Nanobody variants against a Pseudomonas transporter

Target, a transporter from Pseudomonas: MKPFALKGLRKTNGLLFGLLLTSFASTALAQVEVKVEDPWVRATVPSQPATGAFMRLTASEDVKLVRVSSPVAAKTELHEMTMKDGVMTMKPLPSLQLPANQPVTLDTHGYHIMLINPKEQIKEGATVPLTLTVVDDAGNETSVKVDAPVRPLASGEDDLPD

Starting nanobody (each chain is numbered sequentially, not by an antibody scheme): QVQLVESGGGLVQAGGSLRLSCAASGFTGGIPAMAWFRRAPGKEREFVAAIFWLIGGTFYTDSVKGRFTISRDHAKNTVSLQMNSLRPEDTAVYYCAALTRDFTSGEGEDYWGQGTRVTVSA

The two are predicted to dock like this:
Amino acid sequence: MKPFALKGLRKTNGLLFGLLLTSFASTALAQVEVKVEDPWVRATVPSQPATGAFMRLTASEDVKLVRVSSPVAAKTELHEMTMKDGVMTMKPLPSLQLPANQPVTLDTHGYHIMLINPKEQIKEGATVPLTLTVVDDAGNETSVKVDAPVRPLASGEDDLPD
Amino acid sequence: QVQLVESGGGLVQAGGSLRLSCAASGFTGGIPAMAWFRRAPGKEREFVAAIFWLIGGTFYTDSVKGRFTISRDHAKNTVSLQMNSLRPEDTAVYYCAALTRDFTSGEGEDYWGQGTRVTVSA
């Protein structure tokens, strides 16, 4: 009688593969969450050289929005617009702070995204894909995908900024 | 060269409406911000309304908010000012302006039309 059953059952190191799986699970849980509300893009006329993208952003941790991209435009920039003493000023931003759990609004009167040199006219009823890249204090980047509906040309023609 | 041509001024009774238009030509490159200013007799030129052509943001001086609407023509380089509920104090020469400041550097020139007269009778 040969005791071959004891060696086969005791040598199954299949539980060591569970350690590898737990290592995978541990690396998947450390992501910044960015909530995107009311995303939209303003429609264009033919050959219009730029338009805006707008939304409200709330990050789960302190991060900076450092890049925006879209396949529909040659270049994308973050901008700030202010009105002081009857003078309108618009300037590019290298980044935009998103303080933890505080909504940051991108609108037609303040912070906004510029979509520069659209490859084609952006028409009402279309959807524009956007990719936002945020970075935390440790330098970790997170990408956020947004599908922004296109609104009519008259959209965002509001009264005075507050 | 850049030209701004205003139209639509005239005489109107208080409570009436007028629509001003400004046709812009000779622009190269990006679309500027467009604005309306006005000069009442014996006063300095003052800001009325502006539109950022590319993103659609609009701005109004307090005395016209809710009564005036600045807009762009979808098919033309034309900005309009719809003026409703007109008052005698709205009497002025209205000027269209193109604010060609580079949106990346803030540098540029301002261009002005010749103006269109609006008279609001009591």

All structures and changes in binding were predicted by computation, and none was confirmed by measurement.

The first mutant carried G56→Y in CDR2, which was predicted to hurt binding badly. The glycine had only grazed target R42, G156 and E157, and with tyrosine in its place the binder could not be positioned reliably. Glycine permits backbone shapes that other residues adopt poorly, so the loop may have needed that freedom. The starting design remained the running best.

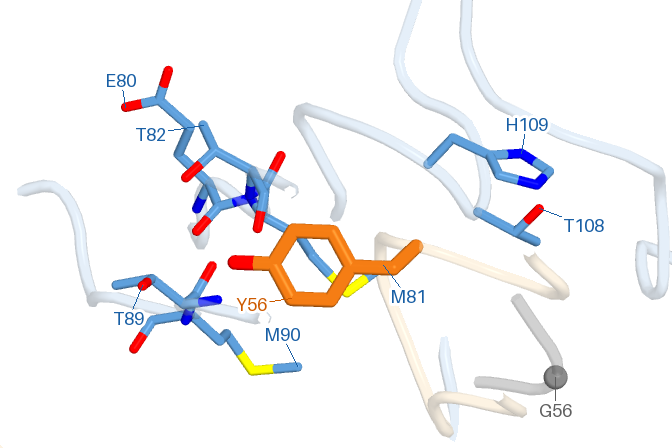
G56→Y laid onto the earlier design's pose, with the old residue in gray, the new side chain in orange and target residues, including M81, M90, T108 and H109, in blue. The close-ups each come from a single predicted structure, whose polar contacts are dashed; only those that persist from model to model count as bonds in the text.

Adding A50→W to the binder's CDR2 made predicted binding about the same. The alanine had rested against target M88, and the tryptophan reached both M83 and M88. Flexible methionine side chains can often accommodate an aromatic ring, but the wider contact brought no evident benefit, and alanine was kept.

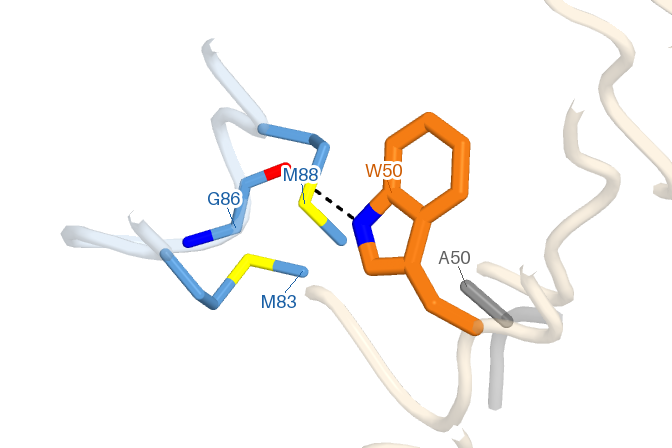
Binder mutation A50→W with target M83, G86 and M88.

Swapped into the running best, I55→T impaired predicted binding. This CDR2 isoleucine had sat in a largely hydrophobic patch formed by target F54, M81, T108, H112 and M114. The mutant gave no dependable model of the complex and was dropped. Threonine is branched like isoleucine but smaller and polar, so it probably suited that patch less well.

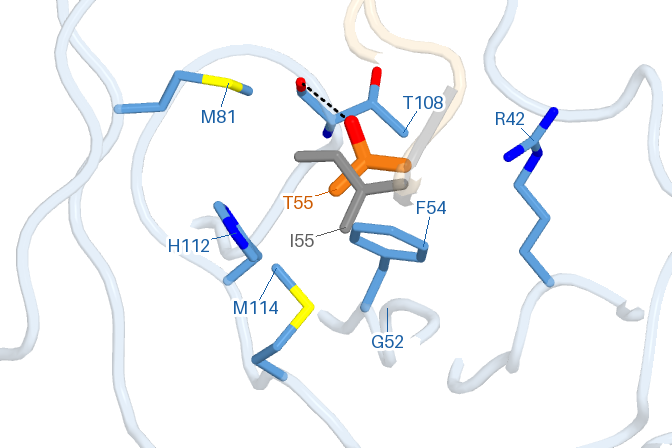
I55→T with target F54, M81, T108, H112 and M114.

The next mutant paired W53→L with G56→Y, and the pair hurt modelled binding. Binder W53 had hydrogen-bonded to target R42 through its backbone, with G56 lying lightly against the same arginine. No trustworthy arrangement emerged for the mutant. Since G56→Y had been harmful alone, it could account for the loss, and the effect of leucine by itself remained unknown. Neither mutation was kept.

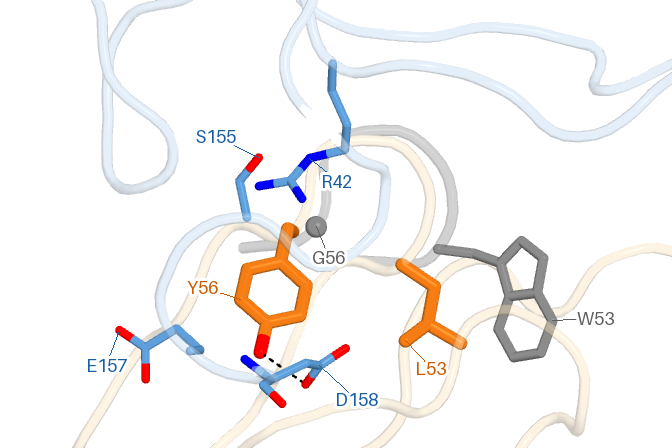
W53→L and G56→Y with target R42, S155, E157 and D158.

Adding L54→F to the binder's CDR2 made predicted binding tighter. The leucine had formed a backbone hydrogen bond to target R42 and lain against target Q48, P49, A50 and M114. Phenylalanine kept all of these except M114, so the contacts did not explain the gain, although a flat ring may have fitted the surface around target P49 well in this design. The mutant became the running best.

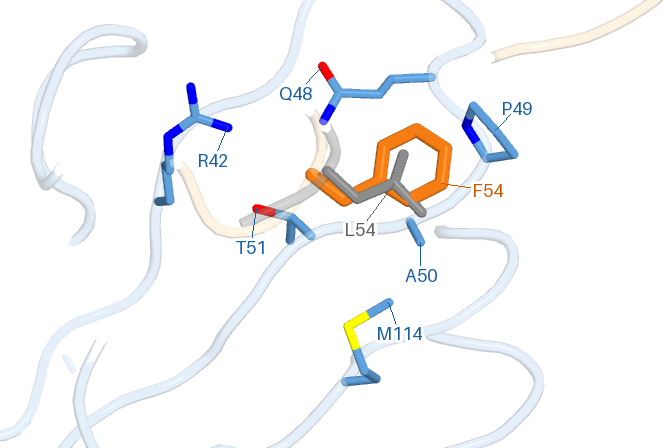
Binder mutation L54→F with target R42, Q48, P49, A50 and M114.

Introduced together into the running best, G30→F and F52→N boosted predicted binding. In CDR1, G30 had only brushed target P49, whereas F30 spread across target V45, S47, Q48 and P49. In CDR2, F52 had touched target M81, M88 and M90, and the smaller N52 kept only M81. Binder A33 also replaced binder A50 against target M88. Aromatic rings pack well on proline, which made F30 a plausible source of the gain, but neither mutation was tested alone. Both were carried forward.

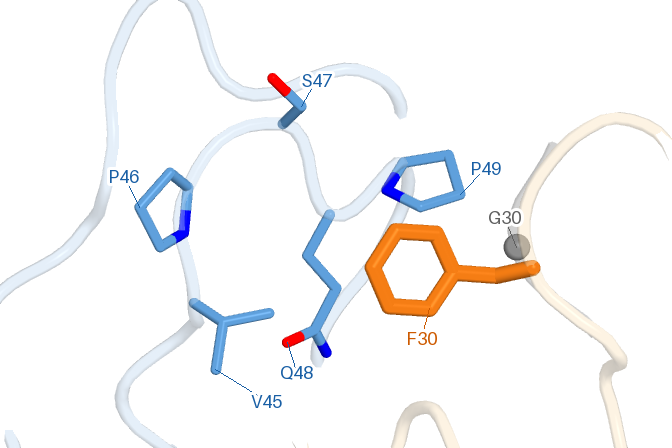
G30→F with target V45, P46, S47, Q48 and P49.

Next came F59→S in CDR2, which was predicted to hurt binding severely. The phenylalanine had nestled among target M81, M83, M88 and H109, where methionines and a histidine offered good partners for an aromatic ring. A small, polar serine probably could not cover that surface, although the mutant's placement was too uncertain to show this. F59 stayed.

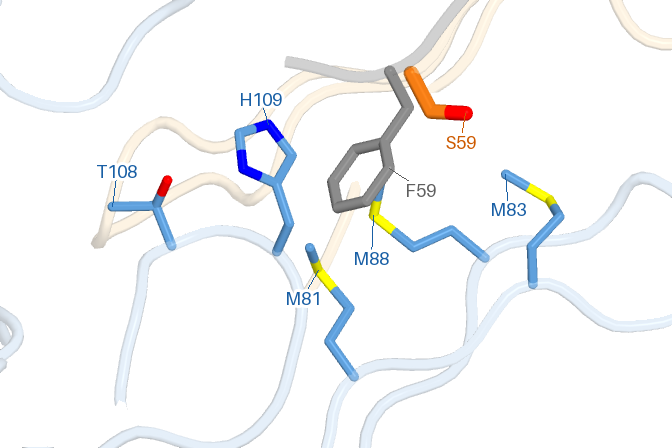
F59→S with target M81, M83, M88 and H109.

Adding G56→K to the binder made computed binding far weaker. The glycine had made only glancing contact with target R42. Lysine lay against target R42, A154 and G156, hydrogen-bonded to the backbone of A154 and formed a backbone-to-backbone bond with E157, while binder H74 lost its contact with target L153. The added contacts did not explain the result. Strain from replacing glycine, or a positive charge beside target R42, may have outweighed them, and the mutation was discarded.

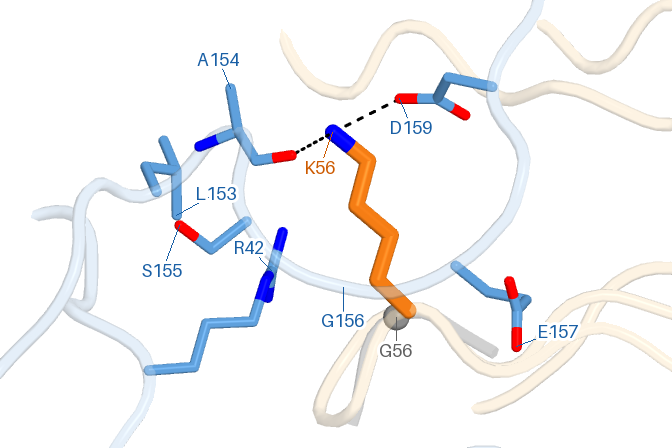
G56→K with target R42, L153, A154, G156 and E157.

Swapped into the running best, F59→L sharply impaired predicted binding. No reliable complex was obtained to show whether leucine could take over the ring's contacts with target M81, M83, M88 and H109. Taken with the serine mutant, this suggested that hydrophobicity alone was insufficient and that the size or flat face of phenylalanine mattered. The running best was unchanged.

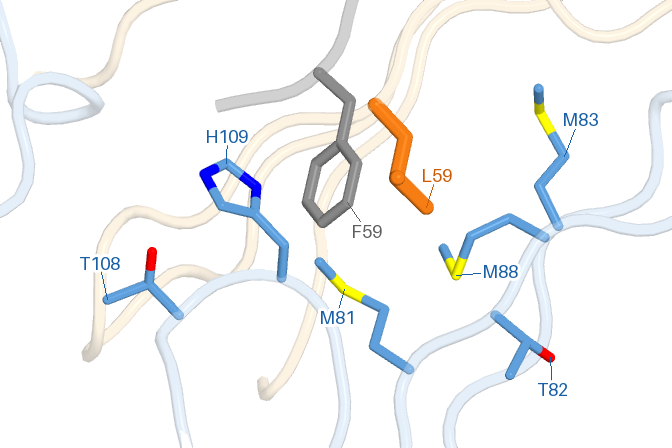
F59→L with target M81, T82, M83, M88 and H109.

In CDR3, R101→L made little difference to predicted binding. The arginine had had no consistent partner on the target, while leucine leaned on target M90. Elsewhere, binder N52 picked up target M88 and binder F103 reached target A50. Leucine is a natural partner for methionine, but the extra packing yielded no clear advantage, and the mutation was not adopted.

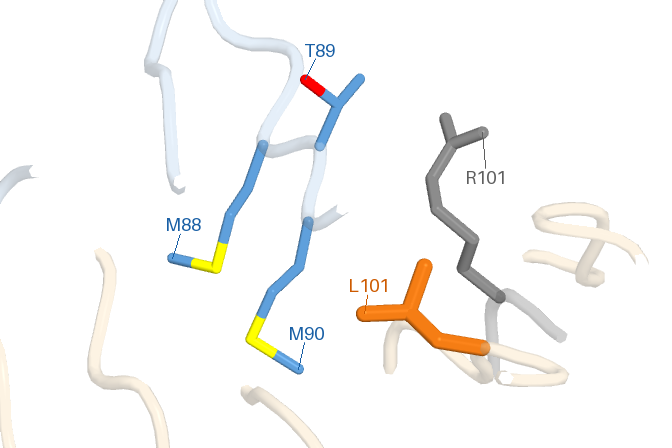
R101→L with target M88, T89 and M90.

Adding R101→Y to the binder also left predicted binding about the same. Unlike the arginine, tyrosine met target H79 and M90. Binder F103 gained target A50 and I116 but gave up M90, so the loop may simply have traded one set of contacts for another. Position 101 appeared to tolerate quite different side chains, and arginine was retained.

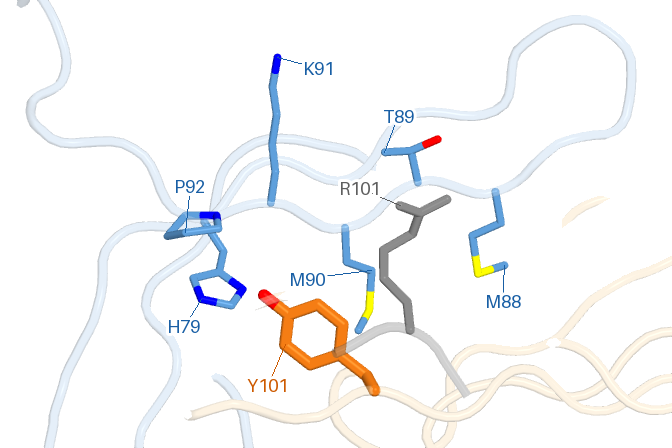
R101→Y with target H79, M88, M90 and P92.

Placed in the running best, G57→R greatly impaired modelled binding. This CDR2 glycine had just skimmed target T108, and the arginine mutant had no convincing position on the target. With so little direct contact to lose, the likelier cause was that a long, charged side chain crowded the site or distorted the loop between binder I55 and F59. Glycine was kept.

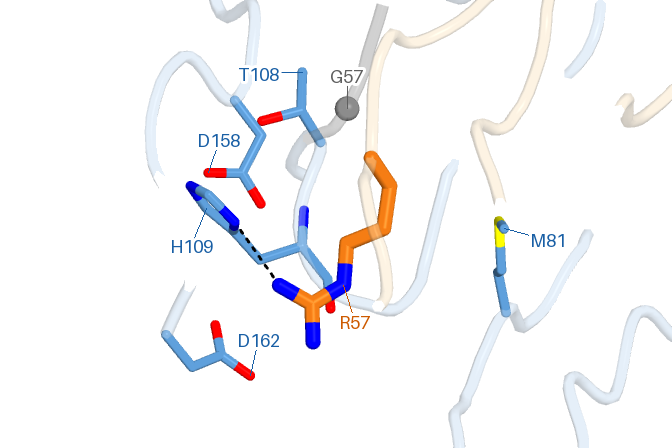
G57→R with target M81, T108, H109, D158 and D162.

Another mutant combined F30→M with I55→N, and together they were predicted to hurt binding badly. F30 had covered target V45, S47, Q48 and P49, and I55 had occupied the patch around target F54, M81 and M114. The new contacts could not be modelled with confidence. A polar asparagine in that patch was a reasonable suspect, given the earlier threonine result, but losing the ring at position 30 may also have contributed. Both mutations were dropped.

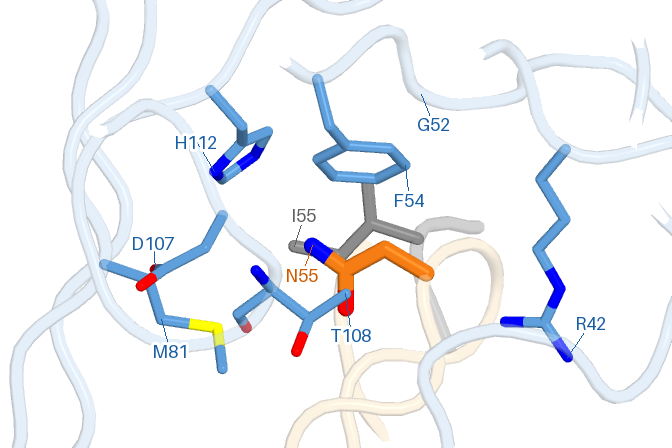
I55→N with target G52, F54, M81, T108 and H112.

Adding F54→L to the binder, which restored the starting residue, made predicted binding far tighter. The phenylalanine had formed backbone hydrogen bonds to target R42 and T51 and touched target P49, A50 and M114. Leucine bonded through its backbone to target R42 and Q48 and stayed against P49 and A50. Binder N52 and F103 gained contact with target M88 and binder I55 reached target G52, while binder F30 lost target S47. Phenylalanine had been preferred before F30 and N52 arrived, so the better residue here apparently depended on its neighbors, and the smaller leucine may have let the altered loops settle more closely. This mutant became the running best.

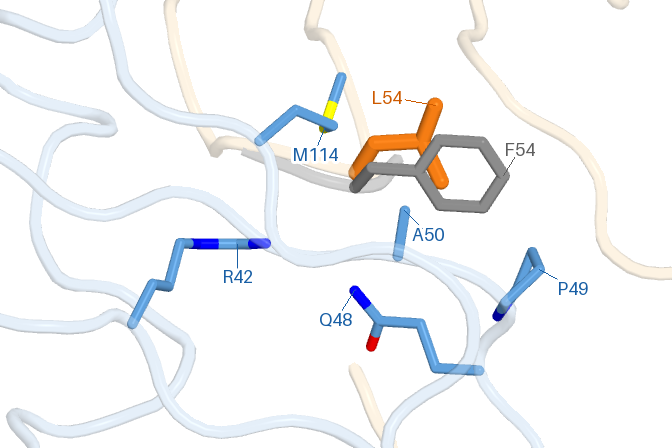
Binder mutation F54→L with target R42, Q48, P49, A50 and M114.

Swapped into the running best together, N52→G and L54→F strongly impaired predicted binding. N52 had rested on target M81 and M88, whereas glycine scarcely reached M81. Phenylalanine kept the backbone bond to target R42 and touched Q48, but no longer hydrogen-bonded to it. Binder W53 lost its bond to target R42, and binder F30 and F37 lost target Q48 and G86, respectively. New contacts from binder F30, P32 and L99 to target methionines evidently did not compensate. The preceding mutant had already shown phenylalanine to be costly in this background, so the glycine's share was unclear. Neither mutation was kept.

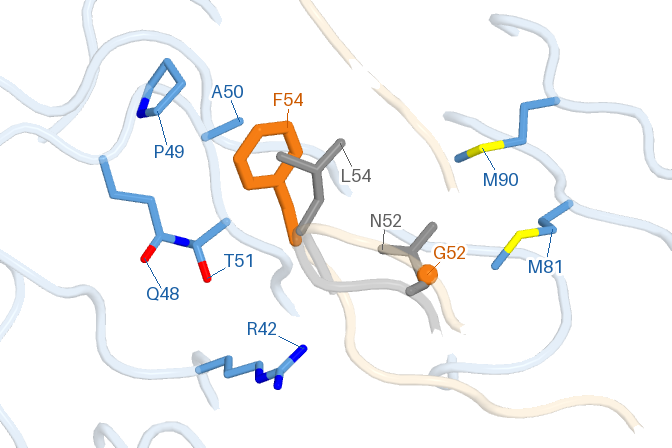
Binder mutations N52→G and L54→F with target R42, Q48, P49, M81 and M90.

The mutation G57→D was predicted to hurt binding severely. The glycine had made faint contact with target T108 and G156, and the aspartate mutant could not be placed with any certainty. Because both a positive and a negative side chain had fared badly here, limited room or backbone geometry seemed a better explanation than the sign of the charge. The running best stood.

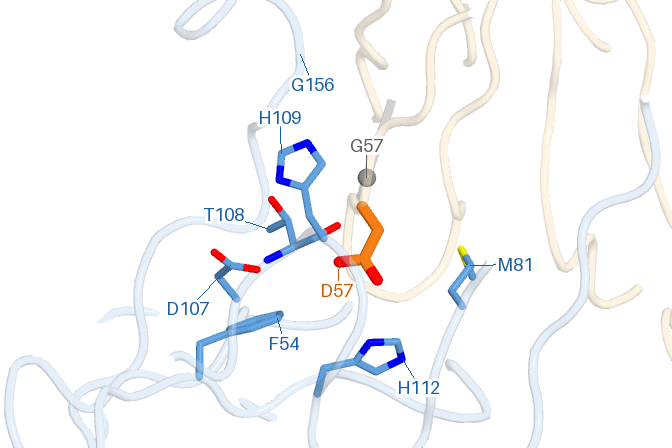
G57→D with target D107, T108, H109 and G156.

The best design overall differed from the start by G30→F and F52→N, with leucine back at position 54. It was predicted to bind far better than the starting nanobody, and its interface was modelled with confidence.

Its sequence was: QVQLVESGGGLVQAGGSLRLSCAASGFTGFIPAMAWFRRAPGKEREFVAAINWLIGGTFYTDSVKGRFTISRDHAKNTVSLQMNSLRPEDTAVYYCAALTRDFTSGEGEDYWGQGTRVTVSA

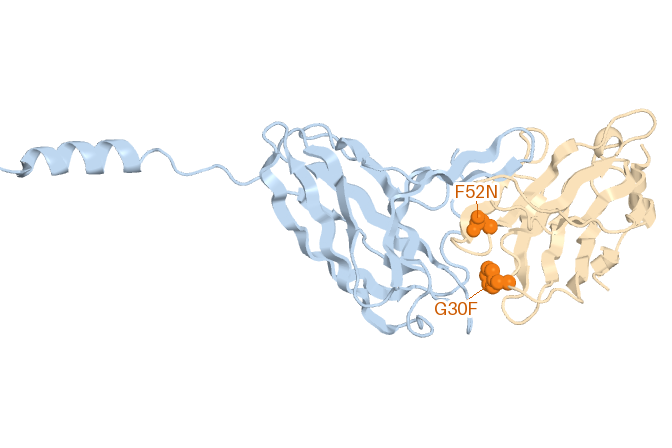
The whole final complex, with the target in pale blue, the binder in pale orange and the side chains that differ from the start as orange spheres.

Overall, the predictions favored a binder that covered the target's methionine-rich surface with well-fitted hydrophobic side chains, mainly from CDR2. They preferred isoleucine at binder position 55, against target F54, M81, M90 and M114, and an aromatic phenylalanine at 59, against target M81, M83, M88 and H109. The best combination placed binder F30 and L54 on the target loop at Q48 and P49, with N52 beside target M81 and M88, although the separate contributions of F30 and N52 were unresolved. Backbone hydrogen bonds tied binder W53 and L54 to target R42, binder G56 to target E157, binder T58 to target H109 and binder F103 to target M90.

The predictions also favored keeping glycine at binder positions 56 and 57, and avoiding a polar residue at 55, a smaller nonaromatic one at 59, and phenylalanine at 54 once F30 and N52 were present. Extra packing from binder positions 50 and 101 left predicted binding essentially unchanged, so added contact alone was a poor guide to a better design.